Editing a nanobody against a Nif3-like protein

The surface this nanobody covers is made of two helices, an exposed strand edge and the loops beside them, with hydrophobic side chains lying among a few charged ones. It belongs to a Nif3-like dinuclear metal center hexameric protein from Desulfovibrionaceae, and the sequence used may be just one domain of it.

Target sequence: MKQSELIALIERTAPLAIAAPWDKSGVQVASARQDINRLAVCLDPTPESIRIALSGGAEMILAHHPLTMEGRFTDRLDSYHEVLSLVFRADVPLYYGAYVP

Starting nanobody: EVQLVESGGGLVQPGGSLRLSCAASGRQHHIFIEGWFRQAPGKGRELVASIDDPDGETYYPDSVEGRFTISRDNAKRMVYLQMNSLRAEDTAVYYCAAIEFHKFIIFQIYWGQGTQVTVSS

A model of the two together, with the target as the first chain:
Amino acid sequence: MKQSELIALIERTAPLAIAAPWDKSGVQVASARQDINRLAVCLDPTPESIRIALSGGAEMILAHHPLTMEGRFTDRLDSYHEVLSLVFRADVPLYYGAYVP
Amino acid sequence: EVQLVESGGGLVQPGGSLRLSCAASGRQHHIFIEGWFRQAPGKGRELVASIDDPDGETYYPDSVEGRFTISRDNAKRMVYLQMNSLRAEDTAVYYCAAIEFHKFIIFQIYWGQGTQVTVSS
């Protein structure tokens, strides 16, 4: 399944609640990977959750909470930098889907 | 593994009806989302119907809403697409797809091989 097809299937079917104007669903880390056969779903995109997803063979990762709300420089060796390092090496897209209980 | 097999495609006149079926075989898994896609000649594949497992929430694009209905029979491991008021632009190969829970946080995605629907006078 192409990334766009998978995103359409999930977003249209599993109701992502209407987020506030500043709380947006979308691509957090882009990837040129076309075919997705394994999806990981996590609450927070932490280094631990990303490692679990990648070790499980995930080809795309959907997080309920965003990695970041806005673009930022990768100028610190923090969890943001570590997550990016993991997903870039694996060439796996990270997608954010807002959810309101 | 799980296999999805579509059936019920064929030739139909404009205004006619068809019911597509998608049979799941192999190991039983927890289904998260099921859907139908179609691909017309020379076009990209598009979502035409979907249903989620917990609540049975459905989605249809404007192009088919009111004409197409997705349903499922979990006891038979079947998903259906009822297509009414068919038009020439509905001519496509129709594919079923499923997202199934595989293990902790990991979901597996499956496609069927497709069934041809041809709407012509």
């Amino acid at each position: 399944m192409k990334q766009s097809e998978l995103i359409a299937l999930i977003e249209r079917t599993a109701p992502l609640a209407i987020a506030a104007p500043w709380d947006k669903s979308g691509v957090q880390v882009a990837s040129a990977r076309q075919d997705i056969n394994r999806l990981a779903v996590c609450l927070d995109p932490t280094p631990e959750s990303i490692r679990i997803a990648l070790s499980g063979g995930a080809e795309m990762i959907l997080a309920h909470h965003p990695l970041t709300m806005e673009g930022r420089f990768t100028d610190r060796l923090d969890s943001y930098h570590e997550v990016l390092s993991l997903v870039f090496r694996a060439d796996v897209p990270l997608y954010y889907g807002a959810y309101v209980p | 593994e799980v296999q999805l097999v579509e059936s019920g495609g064929g030739l139909v006149q404009p205004g006619g009806s068809l019911r597509l079926s998608c049979a799941a075989s192999g190991r039983q898994h927890h289904i998260f989302i099921e859907g139908w896609f179609r691909q017309a000649p020379g076009k990209g594949r598009e979502l035409v119907a979907s249903i989620d497992d917990p609540d049975g929430e459905t989605y249809y694009p404007d192009s088919v809403e009111g004409r197409f209905t997705i349903s499922r029979d979990n006891a038979k491991r079947m998903v259906y697409l009822q297509m009414n008021s068919l038009r020439a632009e509905d001519t496509a190969v129709y594919y079923c797809a499923a997202i199934e829970f595989h293990k902790f946080i990991i979901f597996q995605i499956y496609w069927g091989q497709g069934t041809q629907v041809t709407v012509s006078s």

Nothing here is measured in a lab: every structure and every effect on binding is a computed prediction. Residues are numbered sequentially along each chain, without an antibody numbering scheme. Target residues are always labelled as such, and all others are the binder's.

At the start, the nanobody's third binding loop, CDR3, runs alongside target N37 to V41. Residues from all three loops and the framework meet the helix spanning target E5 to T13. Each variant is made from the best design so far, the incumbent, and compared with it.

1. Q: What does S50T + F107R do? S50 in CDR2 hydrogen-bonds to target T13, while F107 in CDR3 rests on target V41 and shares a backbone hydrogen bond with target L39. A: The variant ranks worse, so the starting design stays. The model cannot place it with confidence. Arginine may suit the nonpolar valine poorly, or threonine's extra methyl may crowd the helix.

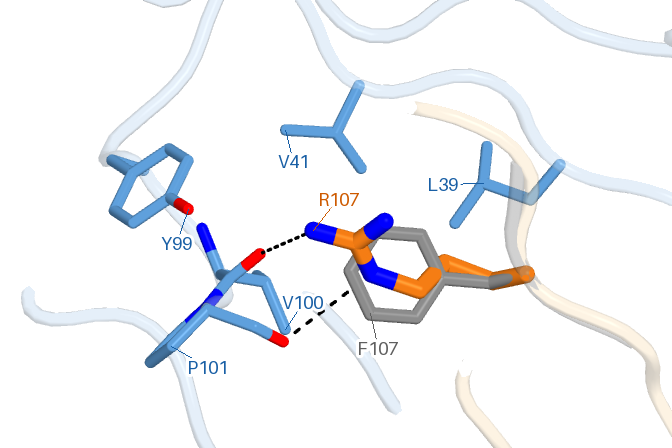
F107R near target L39, V41 and Y99, with the old side chain gray, the new one orange and target residues blue. Each close-up shows one of several predicted models, with close polar atoms joined by dashes; a bond that most other predictions lack is treated as absent in the text.

2. Q: I99 in CDR3 sits against target L6, L9 and I10. How does I99F fare? A: Predicted binding is far weaker, and the edit is dropped. No reliable pose emerges. Both side chains are hydrophobic, so shape is the likely problem: a broad, rigid ring may not fit where isoleucine does.

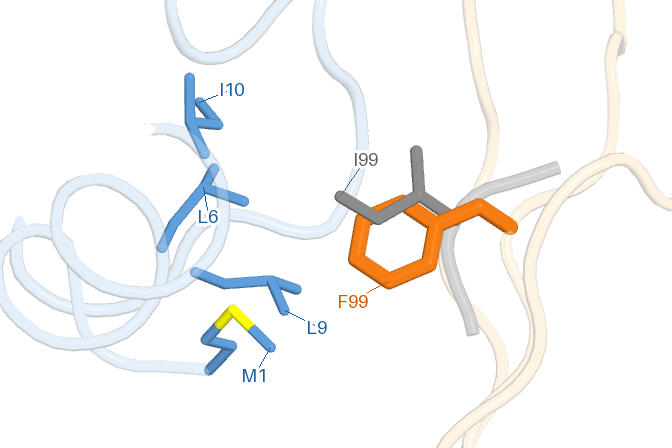
I99F beside target M1, L6, L9 and I10.

3. Q: What about G35D + D52V + I106T? G35 in CDR1 grazes target L9, D52 in CDR2 grazes target T13 and P15, and I106 in CDR3 lies against target A40 and G56. A: This variant is less likely to bind, by the model, and is set aside. Its placement is uncertain. A charge beside leucine or a hydroxyl on a nonpolar patch could each be costly to bury.

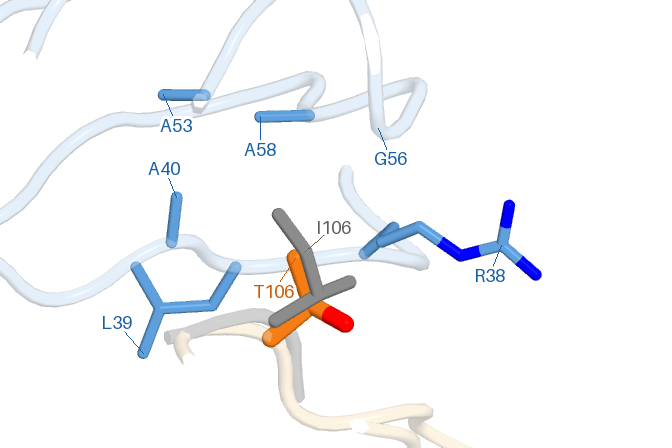
I106T with target R38, A40, A53 and G56.

4. Q: D52 only brushes the target, while F107 meets target L39 and V41. What follows from D52L + F107G? A: It ranks better and becomes the incumbent. L52 contacts target A14, and G107 keeps the backbone bond without a side chain. F101 gains target V41 and P101, while F104 loses target I52 and I105 loses target A40 and A53. Removing a charge near the interface may help, as may the repacking of CDR3, but neither edit is tested alone.

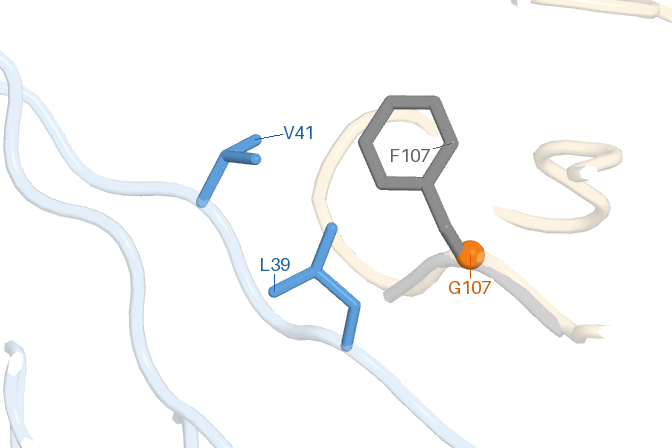
F107G beside target L39 and V41.

5. Q: In this incumbent, I106 leans on target A40. Does I106L change anything? A: Predicted binding is about the same, so isoleucine stays. Leucine keeps that contact and also reaches target G56. The patch seems to accept either of these equally sized hydrophobic side chains.

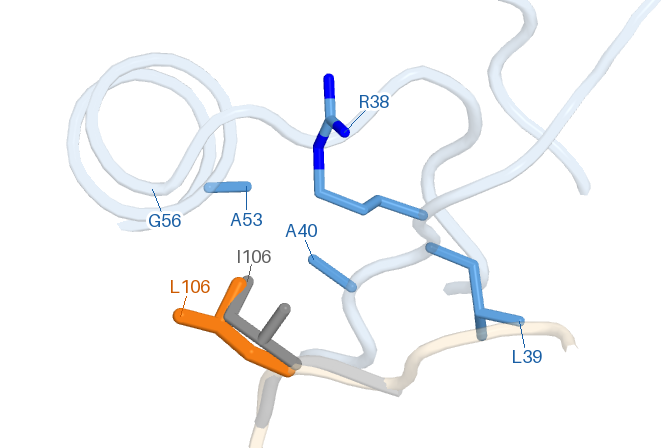
I106L among target R38, A40, A53 and G56.

6. Q: G35 is just within reach of target L9, and L52 touches target A14. Where does G35N + L52Y land? A: It ranks about level with the incumbent, which remains. N35 presses against target L9, and Y52 contacts target T13 and hydrogen-bonds to the backbone of target L9. However, F32 loses target Y99, and I33 loses target I10 and T13. The gains and losses plausibly cancel.

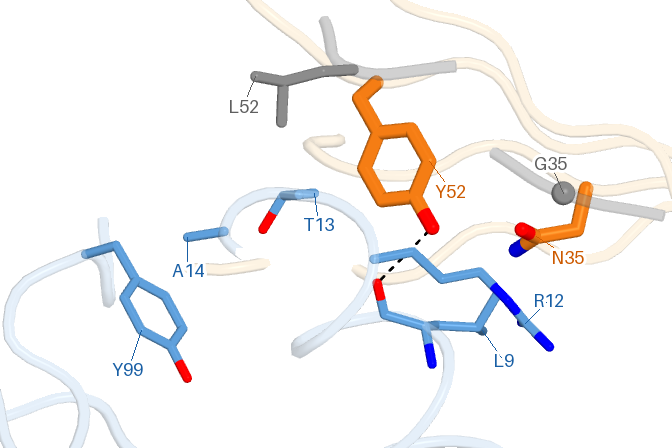
G35N + L52Y near target L9, R12, T13 and A14.

7. Q: What comes of I33T + I106L + I109V? I33 in CDR1 covers target L9, I10 and T13, and I106 meets target A40. I109 in CDR3 nestles among target M1, L6, I36 and N37, with a backbone bond to the last. A: Predicted binding is weaker, and no edit is kept. T33 loses target I10, V109 loses target I36, and L106 adds target G56. Elsewhere, L52 gains target T13 as S50 lets go of it, and R45 loses its packing against target E5. Since I106L alone is neutral, the two smaller side chains are the likelier cause.

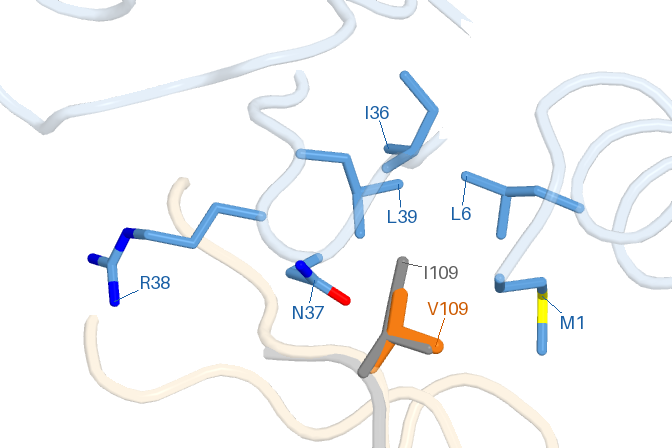
I109V with target M1, L6, I36 and N37.

8. Q: How does I33G + I105L + I106L compare? I33 lies on the first target helix, I105 pairs its backbone with target V41, and I106 touches target A40. A: It ranks far worse and is discarded. The model finds no dependable arrangement for the complex. Glycine removes the whole side chain that covers the helix, a plausible cause, though I105L may contribute.

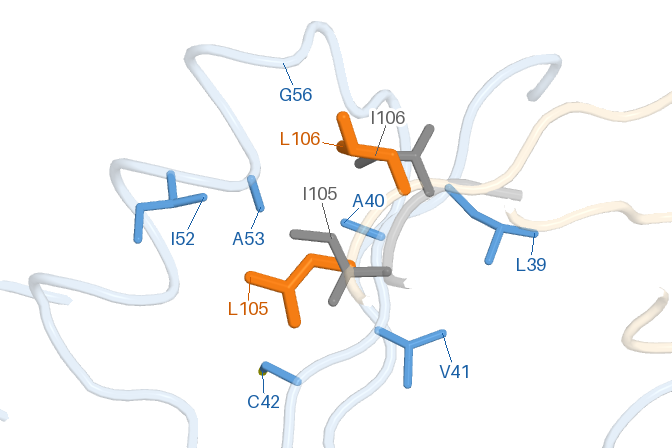
I105L + I106L near target A40, V41, I52 and A53.

9. Q: E57 in CDR2 skims target T13, while I99 and I109 share the hydrophobic patch around target L6. What is the effect of E57D + I99H + I109F? A: By the model, this variant is far less likely to bind, and the incumbent holds. There is no trustworthy pose to inspect. Two rings may overfill the patch, which would agree with the I99F result.

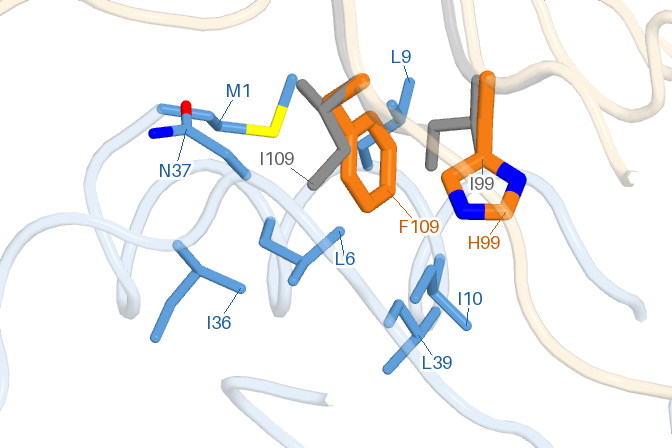
I99H + I109F beside target M1, L6, L9, I10 and I36.

10. Q: And S50I + I105V + G107R? S50 hydrogen-bonds to target T13, while I105 and G107 make backbone bonds to target V41 and L39. A: Predicted binding is far weaker, so the edits are left behind. The pose is unresolved. Losing serine's hydroxyl or placing arginine beside the strand could be responsible, but the three edits cannot be separated.

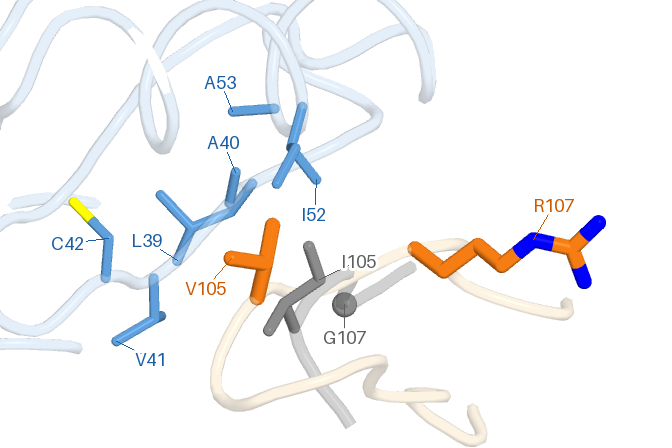
I105V + G107R with target L39, A40, V41 and I52.

11. Q: In CDR3, F104 makes slight contact with target V41, I105 bonds to that residue's backbone, and Q108 hydrogen-bonds to the backbone of target N37. What happens with F104Q + I105Y + Q108D? A: The variant is more likely to bind, by the model, and all three edits carry forward. D108 forms a salt bridge with target R38, Y105 keeps the backbone bond, and Q104 has no lasting contact. The new charge pair is an appealing explanation, although replacing a little-used hydrophobic ring or adding tyrosine may also matter.

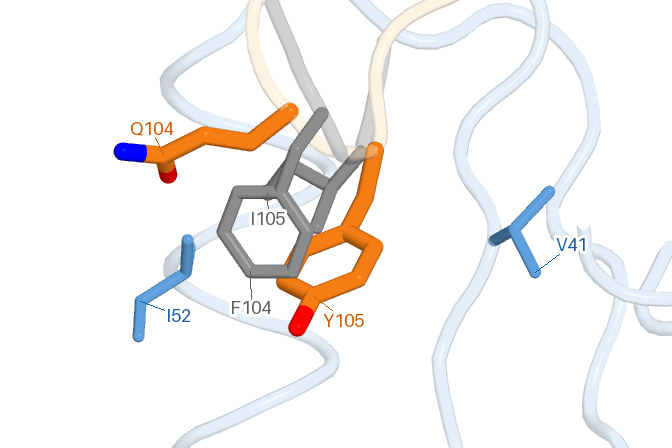
F104Q + I105Y near target V41 and I52.

12. Q: H30 in CDR1 has no consistent contact with the target. What does H30I bring? A: The ranking is essentially unchanged, and histidine stays. Isoleucine does not engage the target either, so its extra hydrophobicity probably has nothing to act on.

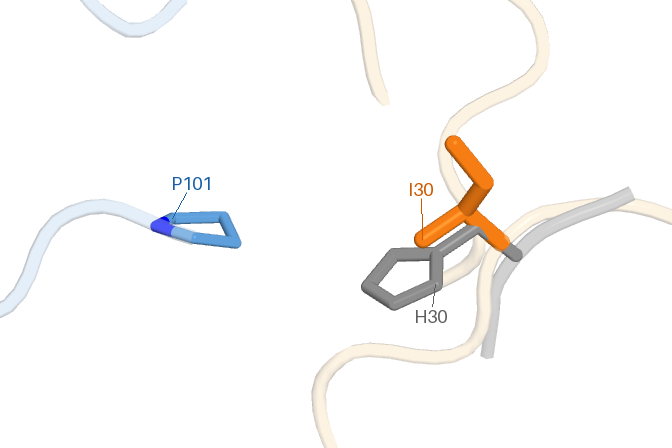
H30I shown with target P101.

13. Q: F32 in CDR1 rests on target Y99 and P101, S50 bonds to target T13, and G107 pairs with target L39. How does F32Y + S50A + G107D do? A: It ranks far worse, leaving the incumbent in place. With no settled pose, the reasons are guesses. Alanine cannot make serine's side-chain hydrogen bond, aspartate brings charge to a nonpolar stretch, and tyrosine's hydroxyl needs room.

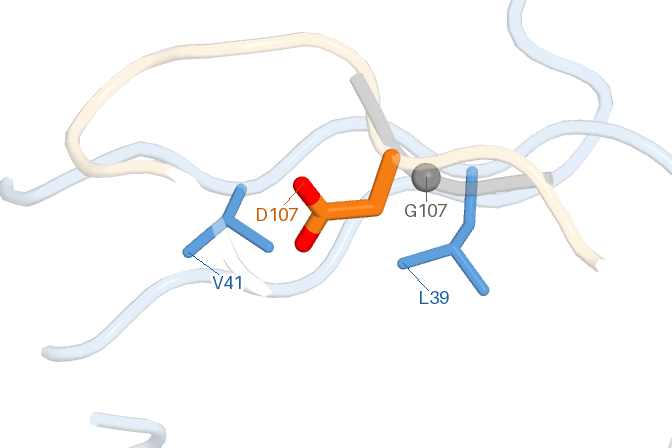
G107D beside target L39 and V41.

14. Q: G107 holds target L39 through its backbone alone. What does G107Y do? A: Predicted binding is stronger, making this the incumbent. Y107 keeps the backbone bond and lies against target V41, which F101 gives up, while I106 gains target A53 and G56. This single edit earns the credit, probably because the ring covers the valine and helps seat the loop against the second helix.

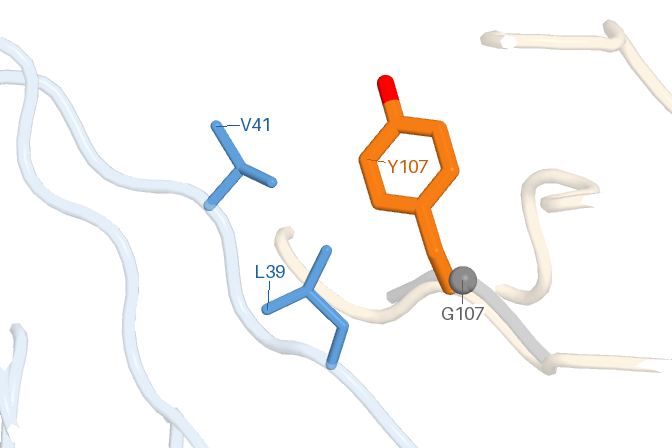
G107Y beside target L39 and V41.

15. Q: Y59 in CDR2 lies along target R12, and Y107 engages target L39 and V41. What results from Y59L + Y107P? A: The model makes this variant far less likely to bind, and it is dropped. It has no convincing docked position. Proline lacks a backbone amide hydrogen and restricts the chain's shape, so it likely disrupts the strand pairing. Losing the ring at 59 may add to the cost.

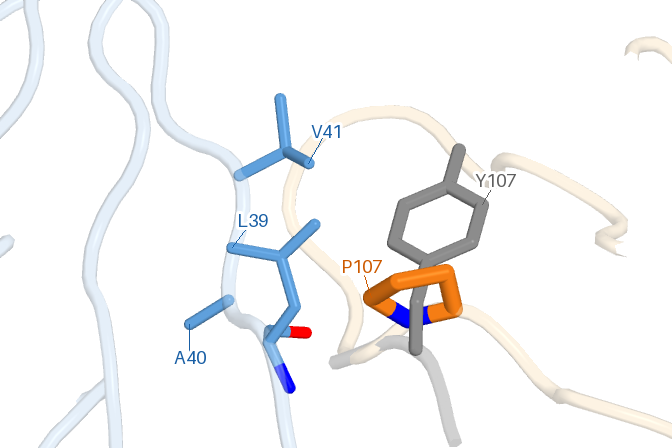
Y107P with target L39, A40 and V41.

16. Q: What about Y59Q + A97K + I109L? Y59 contacts target R12, A97 at the base of CDR3 brushes target M1, and I109 fills the space by target M1, L6 and I36. A: The variant ranks far worse and is not kept. Its contacts cannot be read reliably. A long, charged lysine may not fit where alanine does, and leucine branches differently from isoleucine, but any of the edits could contribute.

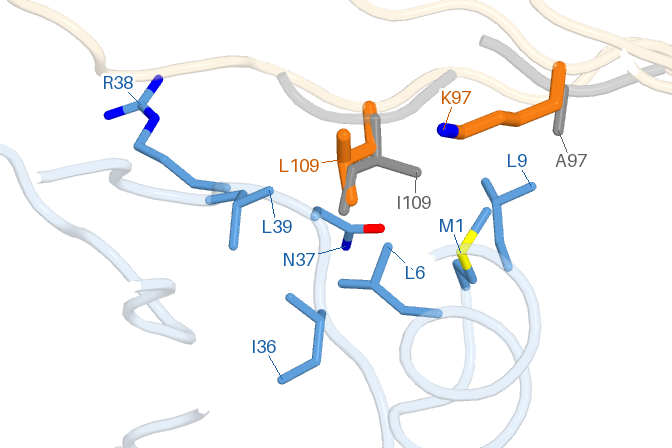
A97K + I109L near target M1, L6, I36 and N37.

17. Q: I33 covers target L9, I10 and T13, while I106 now touches target R38, A40, A53 and G56. How does I33Q + I106W turn out? A: Predicted binding is far weaker, and both isoleucines stay. W106 keeps the old contacts, adds target I52 and hydrogen-bonds to the backbone of target A53, but Q33 merely grazes target A14. Lost helix packing probably outweighs anything tryptophan adds, consistent with the other variants that replace I33.

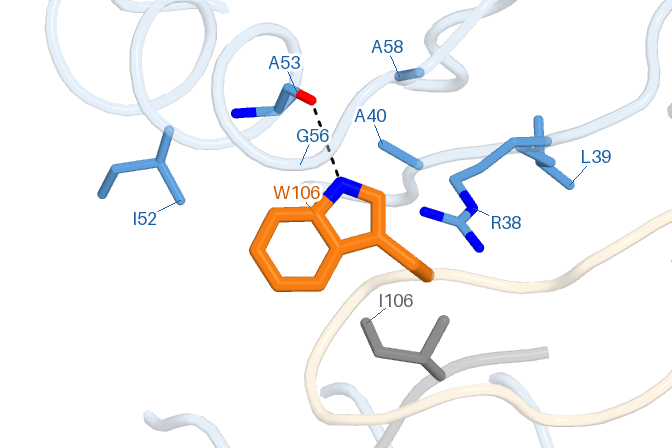
I106W near target R38, A40, I52, A53 and G56, with the old binder laid onto the new pose.

18. Q: E57 makes only glancing contact with target T13. Does E57T matter? A: The variant is about as likely to bind, by the model, and the incumbent stands. T57 is just as peripheral, and L52 picks up target A14. The charge at 57 appears to count for little.

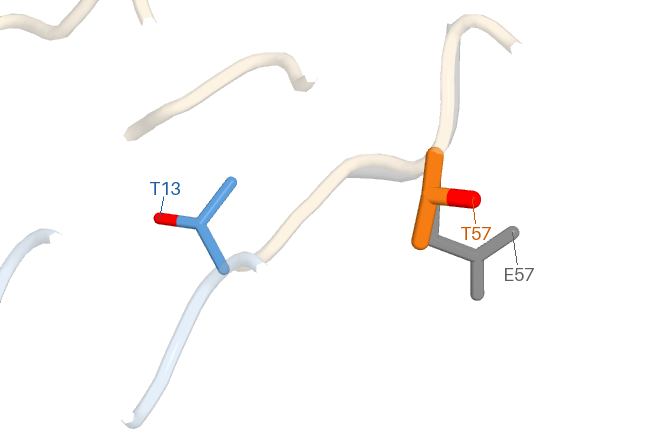
E57T beside target T13.

The best design overall is variant 14, which differs from the start by D52L + F104Q + I105Y + F107Y + Q108D. It ranks far better than the starting nanobody, and its predicted interface is moderately confident.

Final sequence: EVQLVESGGGLVQPGGSLRLSCAASGRQHHIFIEGWFRQAPGKGRELVASILDPDGETYYPDSVEGRFTISRDNAKRMVYLQMNSLRAEDTAVYYCAAIEFHKQYIYDIYWGQGTQVTVSS

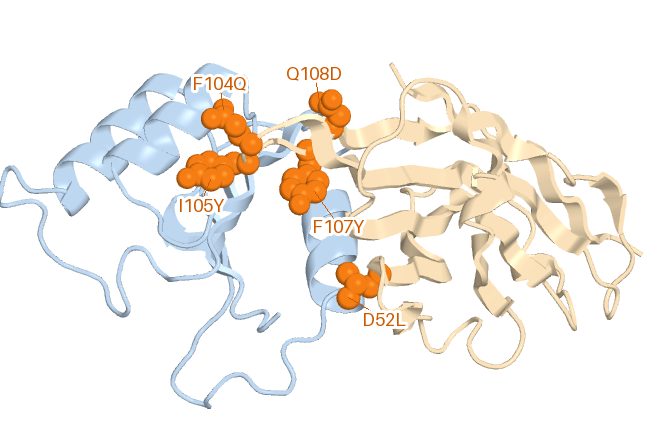
The final complex, with the target pale blue, the binder pale orange and side chains that differ from the start as orange spheres.

So what does this target want from a binder? The predictions favor branched hydrophobic side chains on its first helix and the adjoining loops: I33, I99 and I109 together cover target L6, L9, I10 and I36. Every variant that changes one of them ranks worse, though only I99 is tested alone. Around them, the favored design keeps framework packing from F37, L47 and W111, the salt bridge from R45 to target E5, the hydrogen bond from S50 to target T13, and Y59 against target R12.

Along the strand edge, the predictions favor a CDR3 whose backbone at 105, 107 and 109 pairs with target V41, L39 and N37. Tyrosine is preferred to glycine at 107, and isoleucine or leucine serves at 106. Aspartate at 108 facing target R38, tyrosine at 105 and leucine at 52 all belong to improving combinations, without individual proof.

The changes to avoid, by the model, are rings at 99 and, on the evidence of combined edits, small or polar residues at 33, replacements for S50, Y59 or I109, and charge or proline at 107. The edits tested alone at 30 and 57 make little difference, and new contacts bring no predicted gain in the variants where I33 loses its packing on the helix.